Mutating a minibinder against swarming motility protein YbiA

The target is swarming motility protein YbiA from Lentinula edodes: MLVQTSFSPTNLDSGPFSTGAASWSYGTYTENYIGGFNGGHHNGDYSHSNKHAESSCYPRRGNRDGNRIFFYHKHQPYFEFTNFSRHTVSYEGKIYPTSEHLFQAFKFIDHNPHLAEHIRTCSDLPRVALIEAHRLHEKQRSDWREVNVEKMELTLYLKFTQHRQLREKLVSTGNAELVENSDTDSFWGIGPDGRGRNELGKALGRLRAYLRGGA

The starting binder is: MEPLTQEEFKALKQKYIDLLADVAISAKDDDNPRERFKEIYEDFVEEVRSRAADPEQAERYLREAMGRIAFLYLSLLNNDDDVPVSFGGF

Co-folded model of the target and the binder:
């Protein structure tokens, strides 16, 4: 049973807006937008070694099995595997400033093409495209939960085939497990407890295998 | 005045979502974007509570909105330079 917990609206100074602690309900938000959120939050610590006294704010990384690559933050290696890197993507004759713009536009493009165009052009910043798509949530396609992984795969395919250096970098990761190291996203990344679905990392792995076989 | 209907609540929610999204988008240009977000959020809470039929309806309405508001607050706290804010790009 997935437990839906709510954001407490009673005191912003004490809740998610307080220092050092979040009282926001990620469960409620996850249920509202992905529908298939991680079916179990695990209690244990990540199975990590602190061999390098890295910042305690990061989830575990640098696992010594040597066969995992963590990516997420702009100033870390492999940030370009996220949708936030500054790599344009062409789709159906239009240029999207980042793959985030294209991914978010897929929420609208088939039934509200003017909203998809707004997403594409609202800003060069992927953060703004994401916020605008969220603002327009009530107008997105009704089947997004059923197609979101498919649209991510299409987005990644276009991005990594349109930028030779990205294609080469992805293939160069060999057989390493690719892990989106998000503290908050248990669907695309591994979430706060390290047990998220990592669907972005999995999609990149499938794309890597495809590109290696098609080369 | 009649209690807030579900349709009126949906319109009210969207009004405040728009205001909060604008704060999140322009956070780098604001000296105190967290305080501005808080003020708008408190206005939303007060309006829902004053127009709901009873405290239970108010709480249900606020809970319905909180996921989207929480996303916007996380977006305000994070910037393009440090952290992608993604929940499946949903």
């Amino acid at each position: 049973m997935l437990v839906q917990t709510s954001f407490s609206p009673t005191n912003l100074d004490s809740g998610p807006f307080s220092t050092g602690a979040a009282s926001w309900s990620y469960g409620t938000y996850t249920e509202n937008y992905i529908g298939g959120f991680n079916g179990g939050h695990h209690n244990g610590d990540y199975s990590h070694s602190n061999k390098h006294a890295e910042s305690s704010c990061y989830p575990r990384r640098g696992n010594r099995d040597g066969n995992r690559i963590f990516f997420y933050h702009k100033h870390q290696p492999y940030f370009e595997f996220t949708n936030f890197s500054r790599h344009t993507v062409s789709y159906e004759g239009k240029i999207y400033p980042t793959s985030e713009h294209l991914f978010q536009a897929f929420k609208f493009i088939d039934h509200n093409p003017h909203l998809a165009e707004h997403i594409r052009t609202c800003s060069d910043l992927p953060r703004v495209a994401l916020i605008e798509a969220h603002r327009l949530h009530e107008k997105q396609r009704s089947d997004w939960r059923e197609v979101n992984v498919e649209k991510m795969e299409l987005t990644l395919y276009l991005k990594f085939t349109q930028h030779r250096q990205l294609r080469e970098k992805l293939v160069s990761t060999g057989n390493a497990e690719l892990v989106e190291n998000s503290d908050t996203d248990s669907f695309w990344g591994i979430g706060p407890d390290g047990r998220g679905r990592n669907e972005l990392g999995k999609a990149l792995g499938r794309l890597r295998a495809y590109l290696r076989g098609g080369a | 005045m009649e209690p807030l209907t579900q349709e009126e609540f949906k319109a009210l929610k969207q009004k405040y979502i728009d205001l909060l999204a604008d704060v999140a988008i322009s956070a780098k240009d604001d000296d105190n974007p967290r305080e501005r977000f808080k003020e708008i959020y408190e206005d939303f809470v007060e309006e829902v509570r004053s127009r709901a039929a009873d405290p239970e309806q108010a709480e249900r309405y606020l809970r319905e909105a909180m996921g989207r508001i929480a996303f916007l607050y996380l977006s305000l706290l994070n910037n393009d330079d440090d952290v992608p804010v993604s929940f499946g790009g949903f």

All structures and binding outcomes here are computational estimates, and none has been measured.

1. The Y41F/F87L change is predicted to be neutral for binding. In helix 2, Phe41 loses the contacts Tyr41 makes with target Phe7 and Pro9. In the binder's tail, Leu87 meets target Phe84 instead of Tyr29. The binder shifts, and new helix 1 packing on target Arg135 may offset lost polar bonds there. The starting design stays.

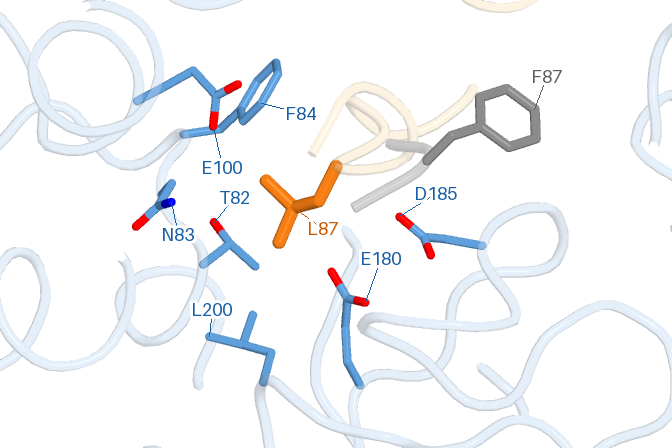
F87L near target Phe84 and Glu180, with the old binder laid onto the new pose (old side chain gray, new orange, target residues blue). Each close-up shows one of several predicted models, with close polar atoms joined by dashes; the text goes by what most predictions agree on, which may be fewer bonds.

2. With K38M/Y41L/F71Y in place, predicted binding stays level. Met38 gives up a salt bridge to target Asp13, and Leu41 leaves target Phe7 and Pro9. In helix 3, Tyr71 keeps target His134 but loses Leu130. These contacts appear dispensable in this pose, but nothing is carried forward.

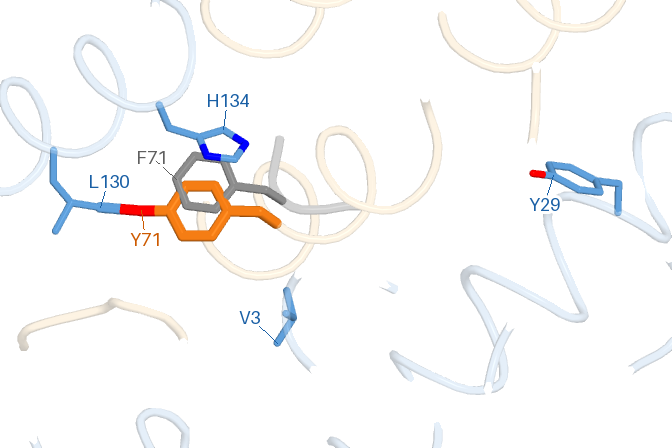
F71Y with target Leu130 and His134.

3. The G67A/Y73K/D80Y variant is modelled as affinity-reducing and is dropped. Neither Ala67 nor Tyr80 holds a steady contact. In helix 3, Lys73 still reaches target Phe17 and adds a hydrogen bond to the Pro16 backbone, but a charged chain may suit this nonpolar patch less than a ring. Binder Ser75 also loses its backbone bond to target Arg127.

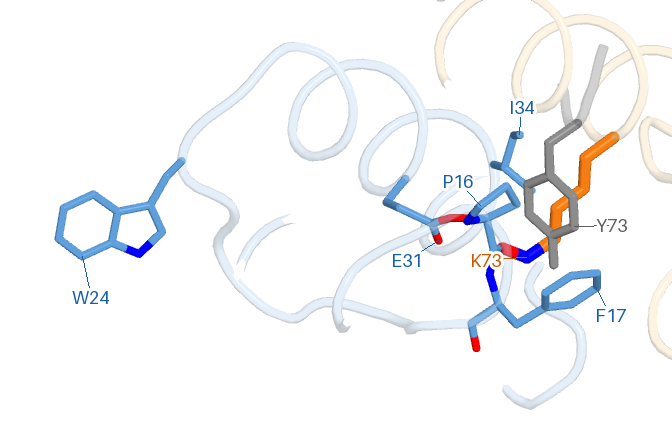
Y73K with target Pro16, Phe17 and Ile34.

4. The I17Q/Y73F change greatly hurts predicted binding and is rejected. Gln17 loses a light contact with target Arg135, and Phe73 moves from target Phe17 to Phe37. As the binder shifts, its Arg68 loses the salt bridge to target Glu138. Since Phe73 keeps a ring, aromatic character at this position does not by itself seem enough.

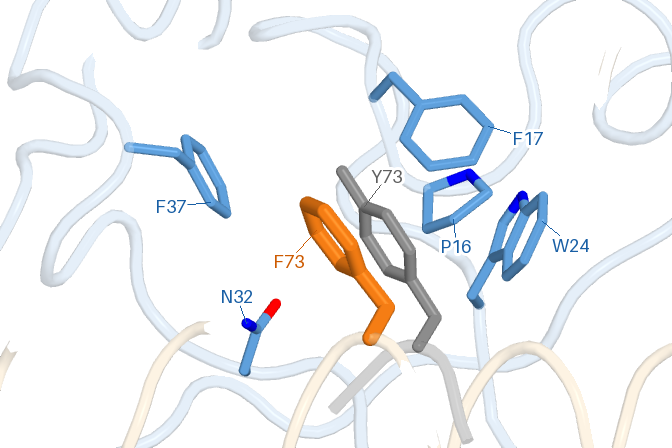
Y73F with target Phe17 and Phe37.

5. With I25Y/G88L/G89W in place, predicted binding falls sharply, and the variant is discarded. No reliable pose emerges, so the new contacts are unknown. Originally, Ile25 rests against target Val128 and Ile131, while the Gly88 backbone bonds to target Asp185 and Trp188. Bulkier residues could crowd either site.

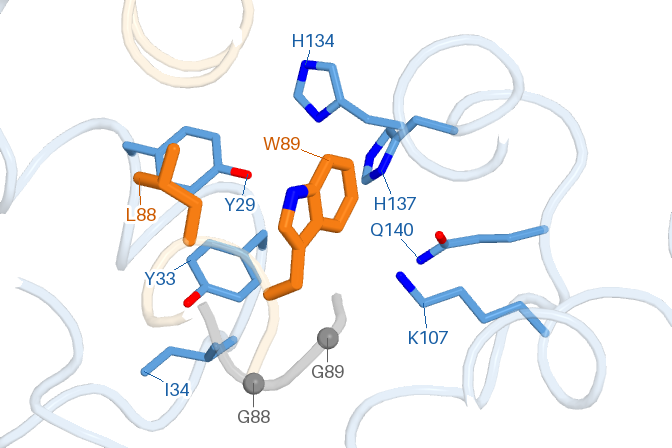
G88L and G89W laid onto the earlier design's pose, near target Tyr33, Ile34 and Lys107.

6. The I25F/E42Y variant is predicted to reduce affinity severely and is also discarded. Again the binder cannot be placed with confidence. Glu42 has no steady target contact to lose, so suspicion falls on position 25, where a ring may fit less well than isoleucine.

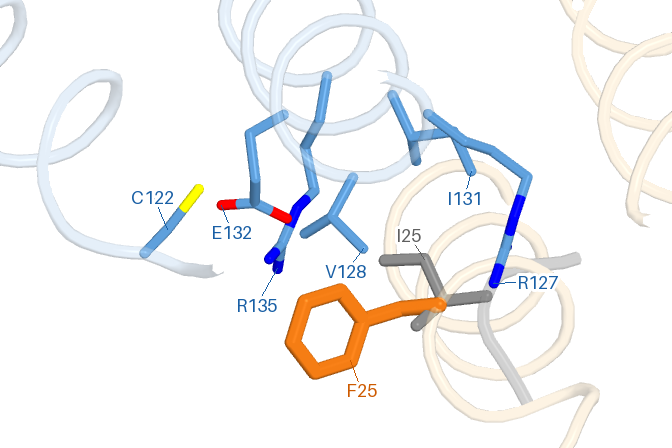
I25F with target Val128, Ile131 and Glu132.

7. The R49K/G89E change helps predicted binding. In helix 2, Lys49 lies against target Thr10, whereas Arg49 has no steady partner. Glu89 loses the glycine's faint contacts with target Trp144 and Trp188. The pose shifts, and these contacts explain little of the gain. This becomes the best design so far.

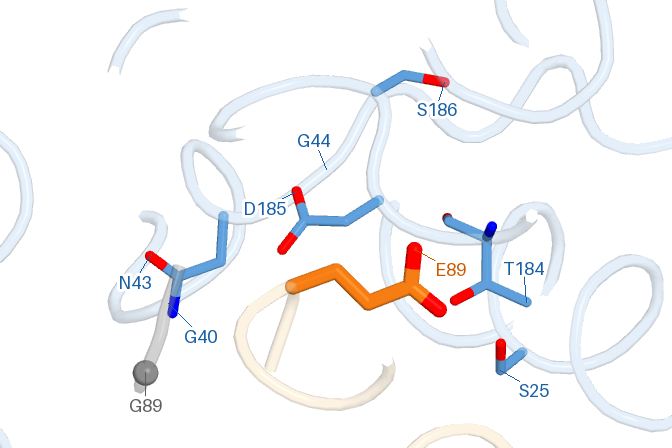
G89E near target Thr184 and Asp185, with the old binder laid onto the new pose.

8. With D18S/E59D/M66A in place, modelled binding stays level. Ser18 keeps a backbone bond to target Arg135 but cannot form the salt bridge. The shorter Asp59 leaves target Pro9, and Ala66 leaves Pro9, Pro16 and Trp24. The contacts do not explain why these losses cost so little. Variant 7 stays.

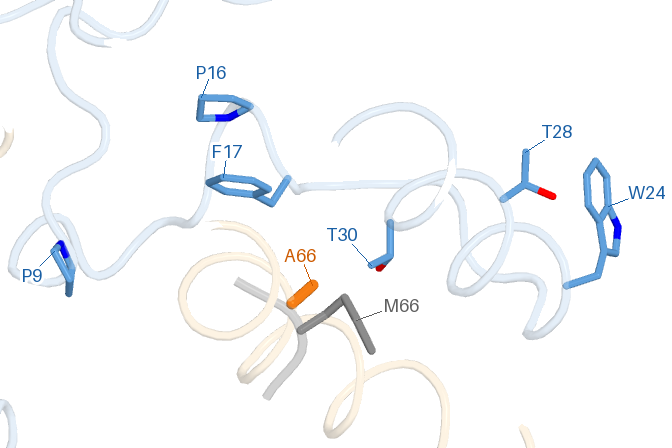
M66A with target Pro9, Pro16 and Trp24.

9. The L74F/E89A variant is predicted to be affinity-neutral and is not kept. Phe74 only grazes target Pro16. Ala89 gains a backbone bond to target Asn148 and nestles against Phe187 and Trp188. Position 89 therefore does not seem to need a negative charge.

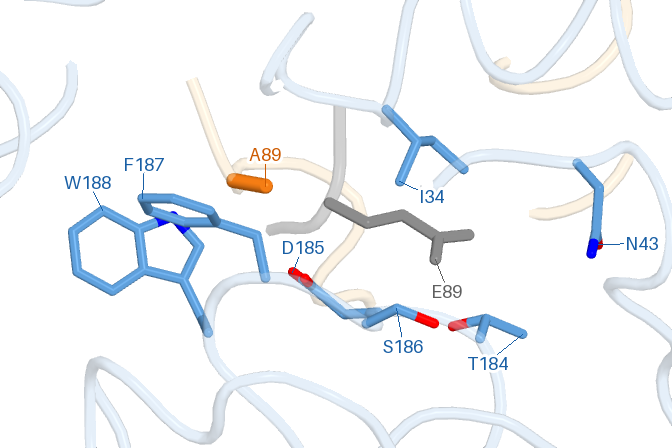
E89A with target Phe187 and Trp188.

10. The I17V/E64L/V83E change is neutral for predicted binding and is set aside. Val17 brushes target Arg135 as isoleucine does, and position 64 stays out of contact. In the tail, Glu83 hydrogen-bonds to target His73 and the Lys74 backbone. Such exposed bonds may barely repay the cost of displacing water.

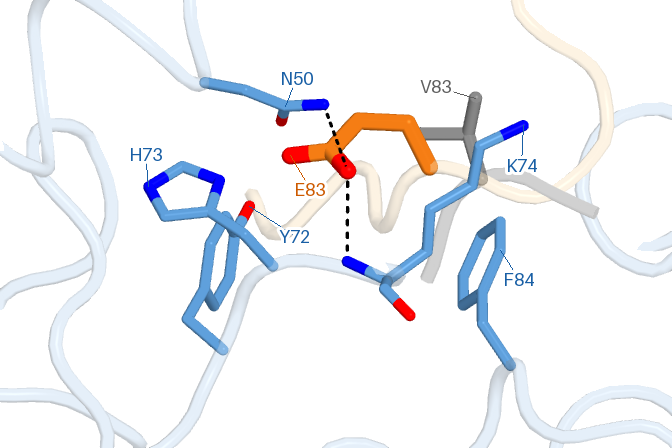
V83E with target His73 and Lys74.

11. With A70L/L74H/S75M in place, predicted binding rises. All three sit in helix 3. Leu70 trades target Trp24 for Pro16, Tyr29 and Tyr33, while His74 hydrogen-bonds to target Tyr26, where leucine has no partner. Met75 keeps the backbone bond to target Arg127 and extends its packing from Ile131 to Leu130 and Arg127. Fuller coverage of nonpolar surface plausibly helps, though no mutation can be credited alone. This is now the best design so far.

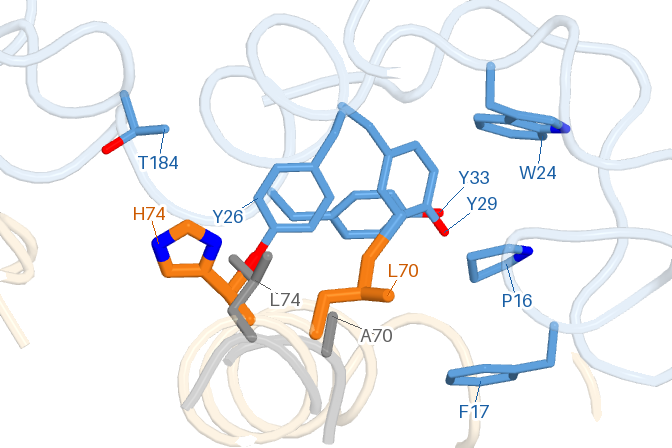
A70L and L74H with target Pro16, Tyr26, Tyr29 and Tyr33.

12. The A21M/V45H/V85F variant is modelled as strongly affinity-reducing and is rejected. Met21 spreads from target Arg135 onto Ile131 and His134, His45 leaves target Leu12, and Phe85 meets target Leu130. Binder Gln14 loses its hydrogen bond to Arg135, and binder Asp18 its salt bridge. The larger Met21 may be displacing helix 1.

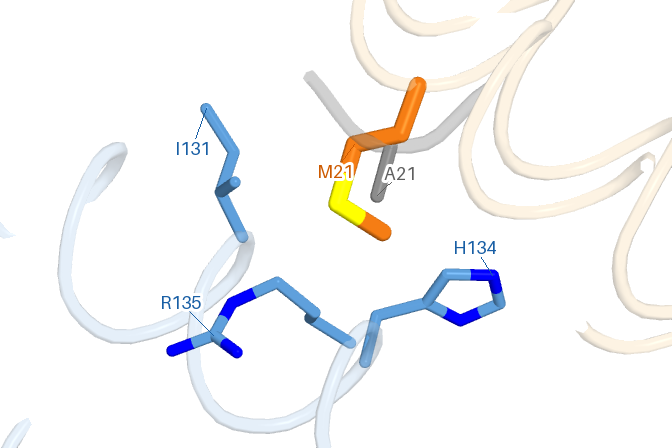
A21M with target Ile131, His134 and Arg135.

13. The K49R/N79A change is expected to be neutral for binding and is not adopted. Arg49 bonds to the backbone of target Gly20 instead of Thr10, and Ala79 skims target Arg127 as asparagine does. Restoring arginine costs little here, which cautions against crediting Lys49 alone for variant 7.

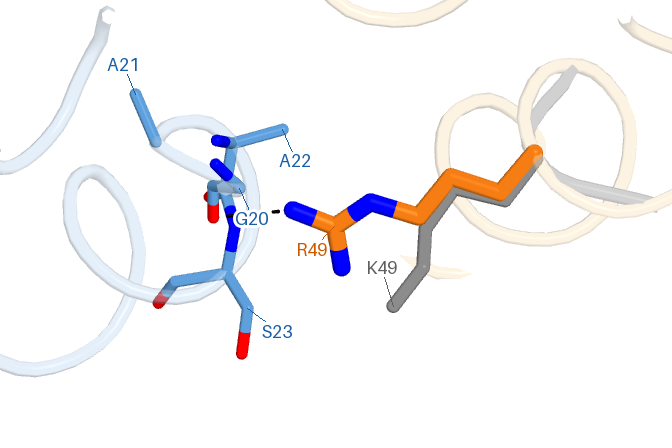
K49R near target Gly20, with the old binder laid onto the new pose.

14. With F37S/L76P in place, predicted binding falls, so variant 11 stays. Ser37 loses the ring's contact with target Phe17, as does the neighboring binder Tyr41. Pro76 remains marginally in touch with target Arg127, but proline lacks a backbone NH and may distort helix 3. Either mutation could be responsible.

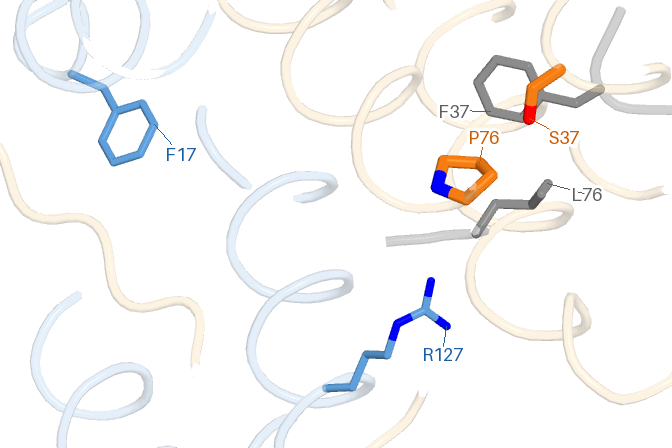
F37S and L76P with target Phe17 and Arg127.

15. The I17E/I25R variant is predicted to reduce affinity greatly and is dropped. Glu17 drifts from target Arg135 toward His137. Arg25 gains a salt bridge to target Glu132, but loses Ile131 and brings positive charge close to Arg135. Binder Arg68 also loses its salt bridge to target Glu138. Repulsion and poorer packing may outweigh the new ion pair.

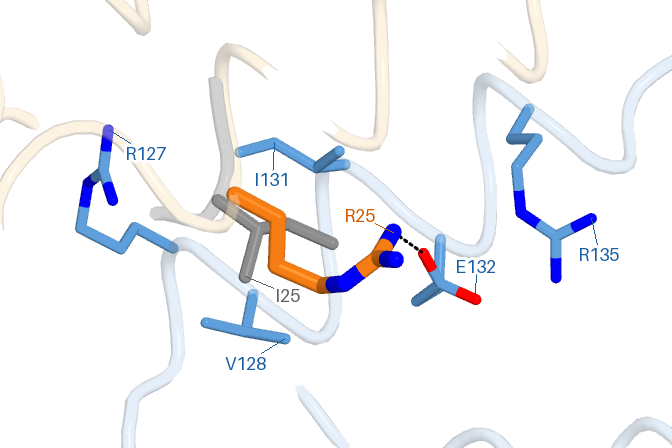
I25R with target Ile131, Glu132 and Arg135.

16. The E59T/R63Q/P84F change is neutral for modelled binding and is not kept. Thr59 and Gln63 give up hydrogen bonds to target Ser8, Phe7 and Tyr33. Binder Phe84 retains the proline's backbone bond to target Tyr72 and its aromatic surroundings, and also reaches target Asn83 and Glu180. Gains and losses may cancel.

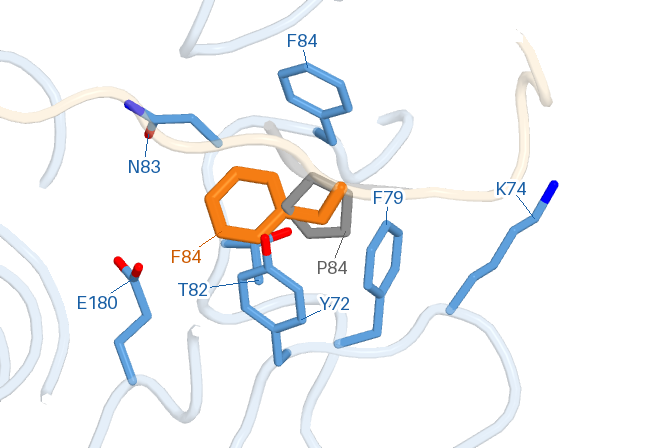
P84F with target Tyr72, Phe79, Phe84 and Glu180.

17. With A21S/V83N in place, predicted binding rises, and both mutations are kept. Ser21 touches target Arg135 more lightly than alanine does, and Asn83 only grazes target Lys74 and Phe84. The benefit may be indirect, since binder Arg68 gains a hydrogen bond to target His134 and binder Ser86 a backbone bond to target Tyr72.

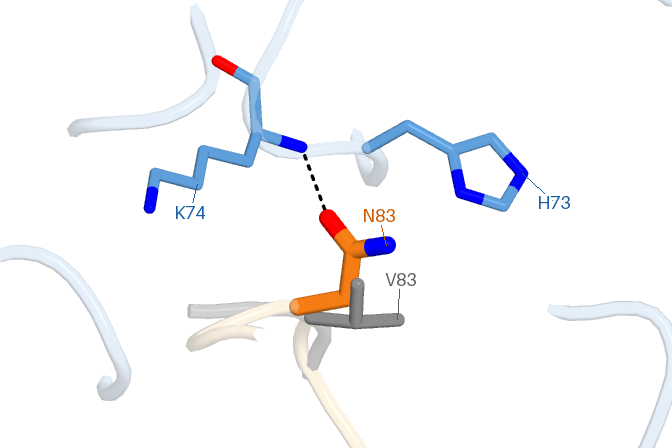
V83N with target His73 and Lys74.

Variant 17 is the best design overall, carrying A21S/R49K/A70L/L74H/S75M/V83N/G89E. It is predicted to bind far better than the starting design, with a confidently modelled interface.

Its sequence is: MEPLTQEEFKALKQKYIDLLSDVAISAKDDDNPRERFKEIYEDFVEEVKSRAADPEQAERYLREAMGRILFLYHMLLNNDDDNPVSFGEF

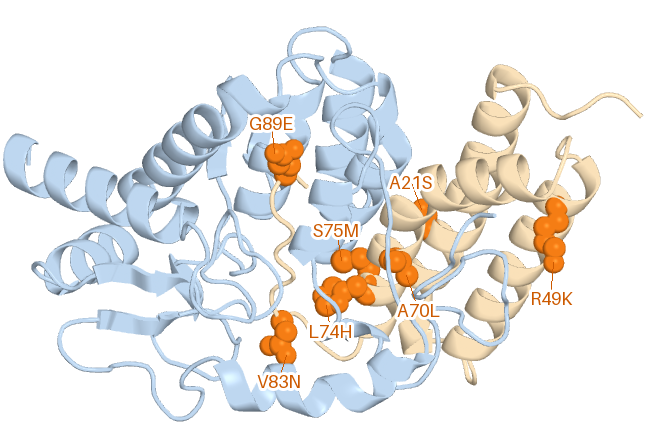
The final complex, with the target pale blue, the binder pale orange and side chains that differ from the start as orange spheres.

The predictions favor a binder that covers the target helix from Arg127 to Glu138 with nonpolar side chains at Ile25, Phe71, Leu72 and Met75. Around these, binder Asp18 and Asp22 pair with target Arg135, and binder Arg68 with target Glu138. The acidic pairings appear the more negotiable, as each is lost in a neutral variant.

At the target's Pro16, Phe17 and Trp24 patch, the models favor binder Phe37, Tyr41, Leu70 and Tyr73, although Tyr41 is replaceable early on. In the tail, binder position 84 accepts proline or phenylalanine among target Tyr72, Phe79 and Phe84, while binder Ser86 and the Gly88 backbone bond to target Asp185.

The predictions also favor a small residue at binder position 21 and a branched nonpolar one at 17. They argue against rings or positive charge at 25, replacing Tyr73, bulky residues at 88 and 89, and proline at 76. Because every variant combines mutations, each of these preferences remains an inference.